User: The target is a PqqD family protein from Bacillota.

Target sequence: MKVKKDFVARKVGDSDIVVATGKAVKHFNGYITLNETGRFLWDLLGRDVAETELVDKMLEEYDVERETAERDVKNFLNVLAENGILEK

Starting nanobody, numbered sequentially: EVQLQESGGGLVQAGGSLRLSCAASGSTSFINIMGWYRQAPGKQREVVAVISIGGSTKYVDSVKGRFTISRDNAKNTVYLQMNSLKPEDTAVYYCNVEQTAGLTIHEWGKGTLVTVSS

Advisor: All structures and binding effects described here are computed predictions, not measurements.

User: The binder's Phe30, in CDR1, rests against the target's helical Asn75 and Val79. What does Phe30 to Glu do?

Advisor: Predicted binding is reduced, and no reliable pose emerges. A carboxylate is probably a poor substitute for a ring covering nonpolar surface.

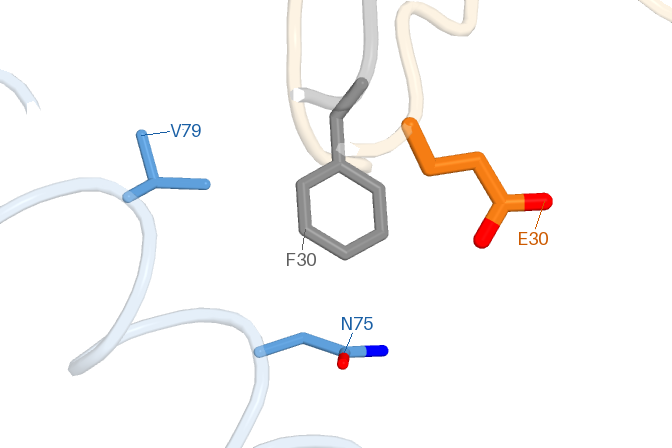
Phe30 to Glu beside Asn75 and Val79, with the old side chain gray, the new one orange and target residues blue. Each close-up shows one of several predicted models, with close polar atoms joined by dashes; some don't hold up in repeat predictions, and the text doesn't count them.

User: In CDR3, Thr104 and His106 pair backbones with the target's strand at Thr33 and Tyr31, respectively. His106 also touches Tyr31 and hydrogen-bonds to Thr33. What about Thr104 to Ala with His106 to Tyr?

Advisor: This variant ranks worse, with an uncertain pose. Alanine favors strands less than threonine, and tyrosine is bulkier than histidine; either could disturb the pairing.

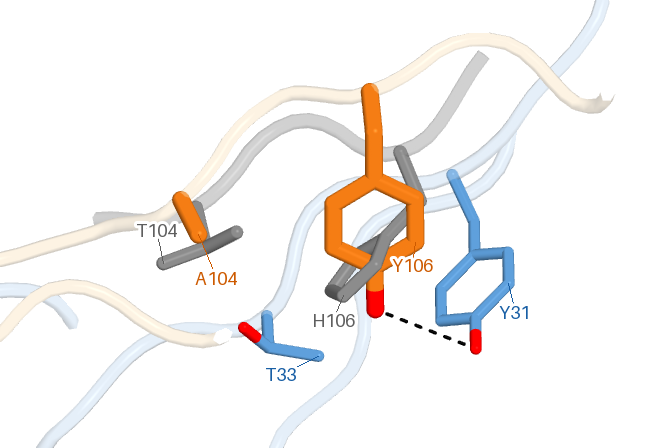
Thr104 to Ala and His106 to Tyr, with target Tyr31 and Thr33.

User: At the same strand-pairing positions, what about Thr104 to Ile with His106 to Thr?

Advisor: Again predicted binding is reduced, without a dependable pose. Both newcomers suit strands, so strand preference alone seems insufficient.

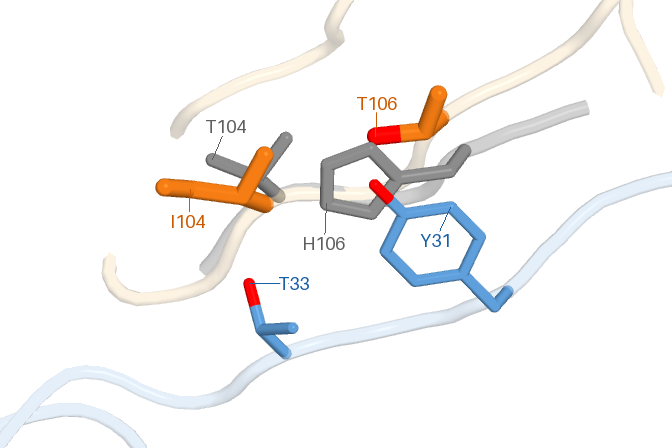
Thr104 to Ile and His106 to Thr, with target Tyr31 and Thr33.

User: CDR3's Gly102 grazes the target's Asn35, Gly38 and Phe76, while Ile105 nestles against its Phe28, Ile32, Val79 and Asn83. How do Gly102 to Glu and Ile105 to Ser fare?

Advisor: The variant ranks far worse and cannot be placed confidently. Serine would leave a largely hydrophobic patch uncovered, and glutamate may not fit where glycine sits.

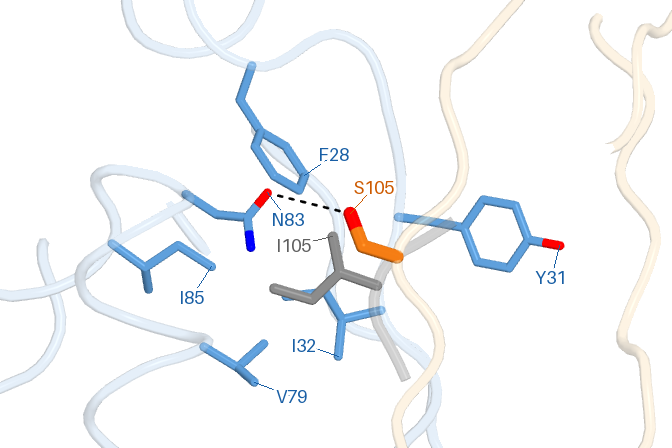
Ile105 to Ser, with target Phe28, Ile32, Val79 and Asn83.

User: And Thr104 to Met alone, at the backbone pairing with target Thr33?

Advisor: Predicted binding is reduced, with no clear pose. The backbone contact does not explain a side-chain preference, though threonine's combination of branching and a hydroxyl may help hold the loop's shape.

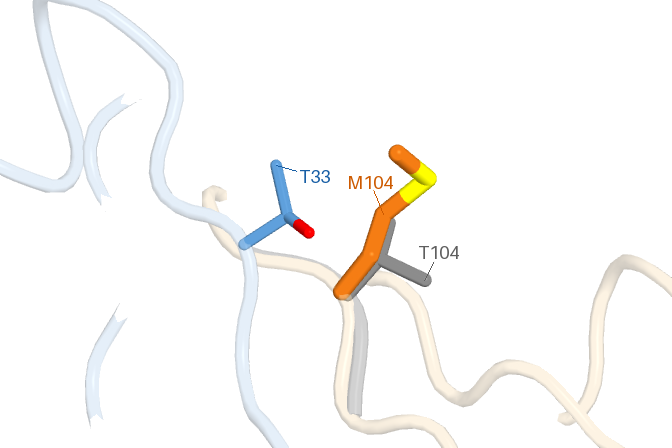
Thr104 to Met beside target Thr33.

User: CDR1's Ser29 hydrogen-bonds to the target's Glu82, and CDR3's Ala101 touches its Asn75 and Val79. What follows from Ser29 to Tyr plus Ala101 to Leu?

Advisor: The pair ranks worse, leaving the pose unresolved. Both substitutions add bulk against the helix, so crowding is plausible at either site.

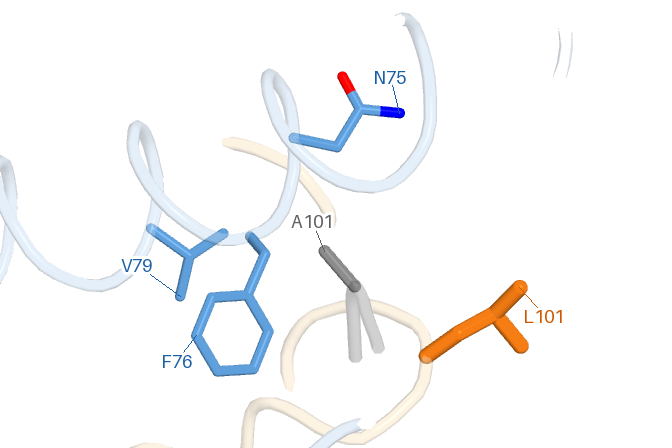
Ala101 to Leu near target Asn75, Phe76 and Val79, with the variant overlaid on the earlier pose.

User: What about Ser29 to Asp, at the bond to target Glu82, with Phe30 to Arg, over target Asn75 and Val79?

Advisor: Predicted binding is reduced, and the placement is unreliable. As with glutamate, trading the ring for a charged group may cost packing, though aspartate's share cannot be separated here.

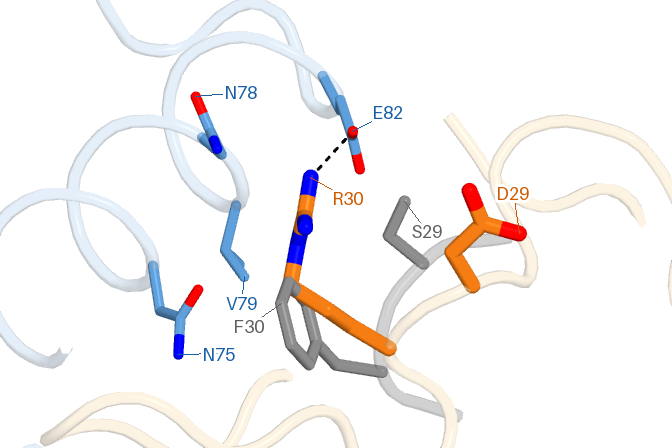
Ser29 to Asp and Phe30 to Arg, with target Asn75, Val79 and Glu82.

User: CDR2's Thr57 has no lasting target contact, and CDR3's Glu107 leans on the target's Phe28. What do Thr57 to Ile and Glu107 to Arg do?

Advisor: The modelled interface improves, and this becomes the baseline. Arg107 keeps the Phe28 contact and hydrogen-bonds to target Asn83. The binder's His106 gains contact with target Ile32, while its Glu1 leaves target His27. Arginine's long, hydrogen-donating side chain is the likelier contributor, since Ile57 makes no steady contact, but neither is tested alone.

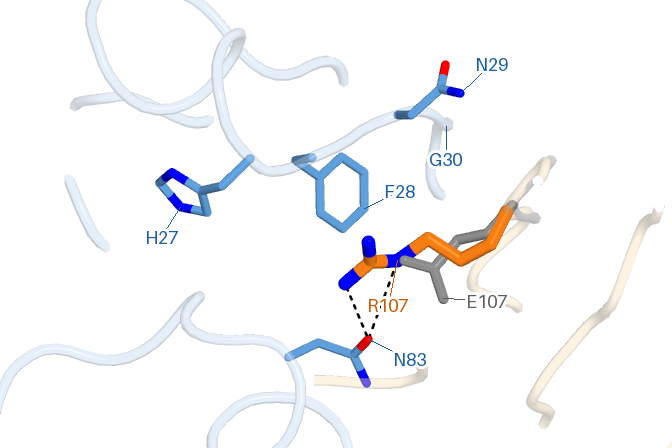
Glu107 to Arg, with target Phe28 and Asn83.

User: In CDR1, Phe30 covers target Asn75 and Val79, while Asn32 has no consistent partner. What about Phe30 to Tyr with Asn32 to Glu?

Advisor: This ranks better, and both substitutions join the baseline. Tyr30 retains the packing, extends it to target Asn78 and hydrogen-bonds to Asn75. A ring with a polar tip seems suited to this mixed surface. The binder's Glu32 finds no stable partner, though an indirect effect remains possible.

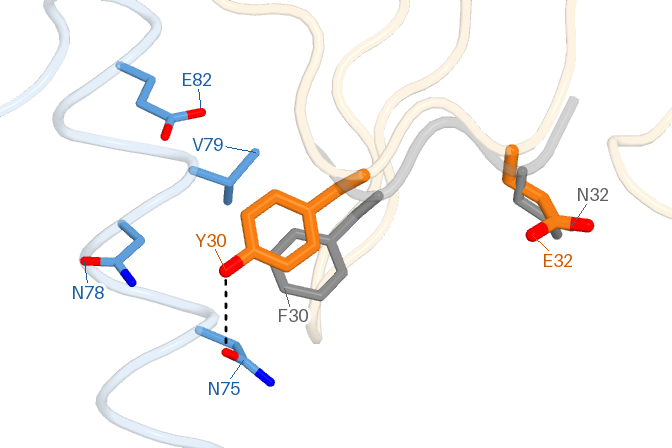
Phe30 to Tyr and Asn32 to Glu, with target Asn75, Asn78 and Val79.

User: With Tyr30 on that helix and Ile105 against target Phe28, Ile32, Val79 and Asn83, what about Tyr30 to Ala plus Ile105 to Pro?

Advisor: Predicted binding is sharply reduced, with no trustworthy pose. Alanine removes the ring, and proline probably distorts the binder's strand between its paired residues.

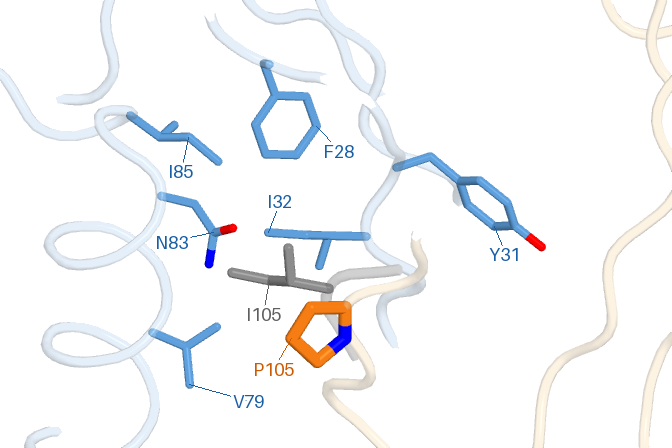
Ile105 to Pro, with target Phe28, Ile32, Val79 and Asn83.

User: CDR1's Ser27 touches target Glu82 and hydrogen-bonds to its backbone; Thr104 pairs with target Thr33. How do Ser27 to Gln and Thr104 to Asn fare?

Advisor: They rank much worse, and the pose is uncertain. This fits a preference for threonine at 104, although the longer glutamine could also disrupt the Glu82 contact.

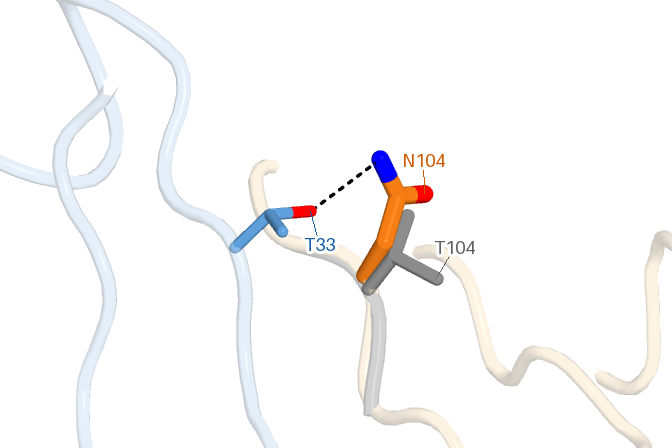
Thr104 to Asn beside target Thr33.

User: CDR3's Leu103 sits among the target's Ile32, Leu34, Phe76, Val79 and Leu80. What does Leu103 to Ile do?

Advisor: Predicted binding is improved, giving a new baseline. Ile103 touches the same hydrophobic residues. The binder's Gly102 gains a backbone hydrogen bond with target Asn35, and His106 adds a hydrogen bond to target Tyr31. Ala101 loses its packing on target Val79, as does His106 on target Ile32 and Thr33. Branching near the backbone favors an extended conformation, which may align the strands better.

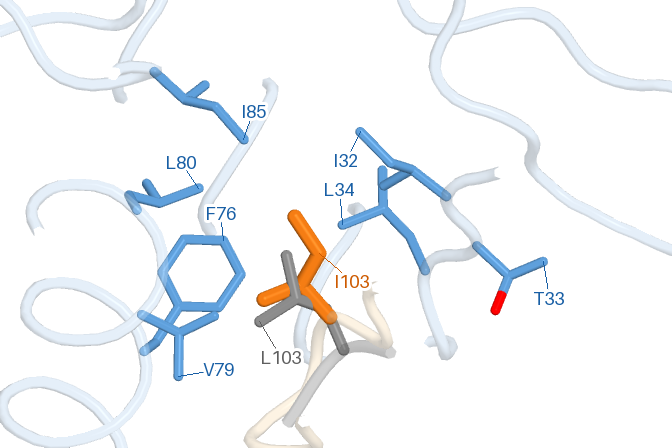
Leu103 to Ile, with target Ile32, Leu34, Phe76, Val79 and Leu80.

User: Ser29 bonds to target Glu82, and Tyr30 now hydrogen-bonds to target Asn75 and Asn78 while covering Val79. What about Ser29 to Trp with Tyr30 to Asn?

Advisor: The modelled interface deteriorates greatly. The binder's Trp29 lies on Val79 without the Glu82 bond, and its Asn30 has no steady contact. Ser27 picks up a bond to Glu82, but Ala101 leaves Asn75 and Gly102's backbone pairing shifts. Tryptophan apparently cannot make up for the lost contacts.

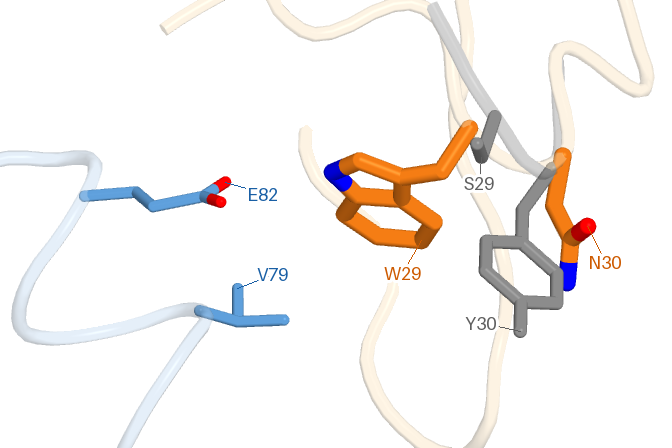
Ser29 to Trp and Tyr30 to Asn near target Val79 and Glu82, with the old binder overlaid on the new pose.

User: CDR1's Thr28 makes no regular target contact, and Gly102 pairs backbones with target Asn35. What happens with Thr28 to Tyr and Gly102 to Leu?

Advisor: The variant ranks far worse and lacks a reliable pose. Both variants replacing Gly102 suggest little room for a side chain there, though each carries another substitution.

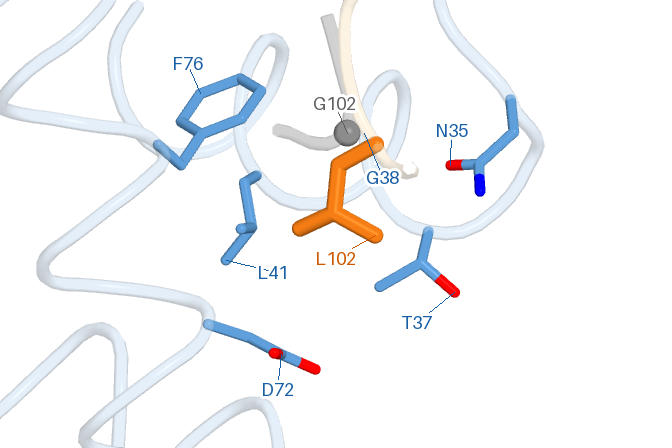
Gly102 to Leu, with target Asn35, Gly38 and Phe76.

User: CDR3's Gln99 hydrogen-bonds to target Asn83, and His106 to target Tyr31 and Thr33. What about Gln99 to Lys with His106 to Gln?

Advisor: Predicted binding is greatly reduced, and the pose is unsettled. Lysine may fail to reproduce the amide's bond, or flexible glutamine may sit poorly against the strand.

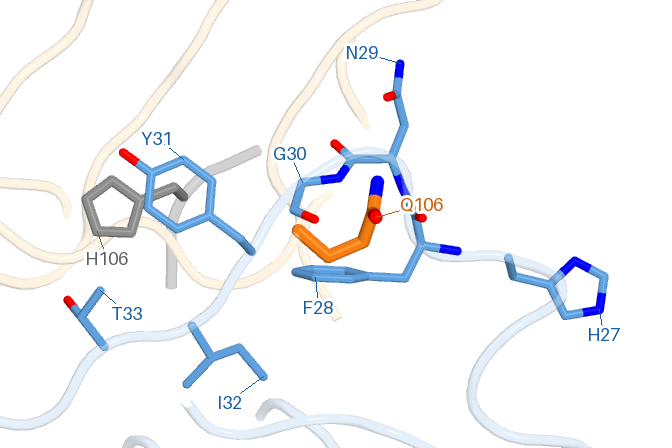
His106 to Gln near target Tyr31 and Thr33, with the variant overlaid on the earlier pose.

User: What does Ser29 to Pro do alone, at the hydrogen bond to target Glu82?

Advisor: The modelled interface deteriorates. Pro29 touches Glu82 but cannot donate a hydrogen bond, and Ser27 forms one instead. The missing donor or proline's backbone constraint could be responsible.

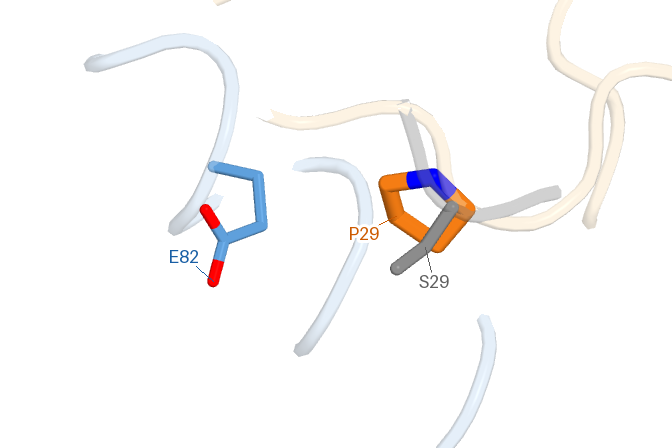
Ser29 to Pro beside target Glu82.

User: Ile103 occupies the hydrophobic pocket, and Arg107 contacts target Phe28 and Asn83. What if Ile103 to Leu and Arg107 to Glu restore the originals?

Advisor: That ranks worse. Pocket and Phe28 contacts persist, but position 107 no longer bonds to Asn83. Hydrogen bonds from Gly102, His106 and Tyr30 to target Asn35, Tyr31 and Asn78, respectively, also disappear, and some earlier contacts return. This agrees with isoleucine's advantage without isolating arginine's.

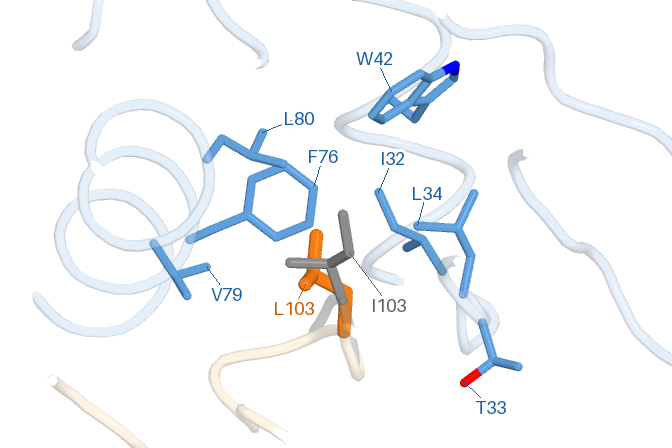
Ile103 to Leu, with target Ile32, Leu34, Phe76, Val79 and Leu80.

User: Ser29 bonds to target Glu82, and His106 to target Tyr31 and Thr33. What about Ser29 to Asp with His106 to Ser?

Advisor: Predicted binding is essentially unchanged, so the baseline stays. Asp29 puts a like charge near Glu82. Ser106 keeps the backbone pairing and packing with Tyr31 but loses histidine's other hydrogen bonds, while the binder's Glu98 gains one to Tyr31. That may compensate; evidently neither original side chain is indispensable.

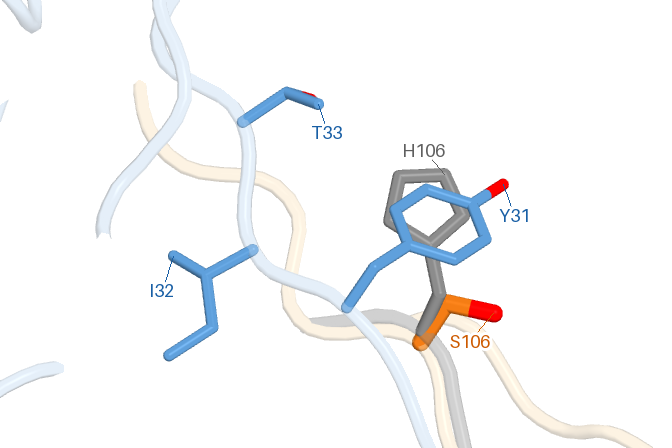
His106 to Ser, with target Tyr31, Ile32 and Thr33.

User: Which design is best overall?

Advisor: The one carrying Phe30 to Tyr, Asn32 to Glu, Thr57 to Ile, Leu103 to Ile and Glu107 to Arg. It ranks far better than the start, with a confidently predicted interface.

Its sequence: EVQLQESGGGLVQAGGSLRLSCAASGSTSYIEIMGWYRQAPGKQREVVAVISIGGSIKYVDSVKGRFTISRDNAKNTVYLQMNSLKPEDTAVYYCNVEQTAGITIHRWGKGTLVTVSS

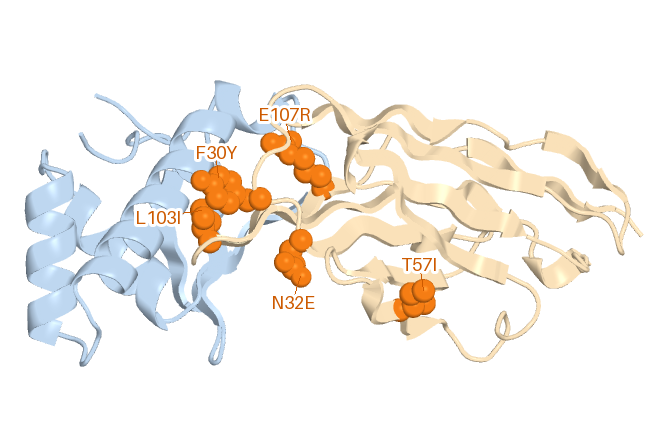
The final complex, with the target pale blue, the binder pale orange and side chains that differ from the start as orange spheres.

User: What does this target want from a binder?

Advisor: The predictions favor an extended CDR3 pairing backbones with the target's strand and flanking loops, through Gly102, Thr104, His106 and framework Trp108. Ile103 and Ile105 supply branched hydrophobic side chains between that strand and the helix, with isoleucine beating leucine at 103.

Along the helix, they favor an aromatic with a polar tip at binder position 30, small residues at 29 and 101, and hydrogen bonds from Gln99 and Arg107 to target Asn83. Position 106 can accept serine in at least one combination.

They argue against replacing Thr104 or Gly102, removing the ring at 30, and placing proline at 29 or serine or proline at 105. Most of these cautions come from paired substitutions; only Phe30 to Glu, Thr104 to Met and Ser29 to Pro show their predicted cost alone.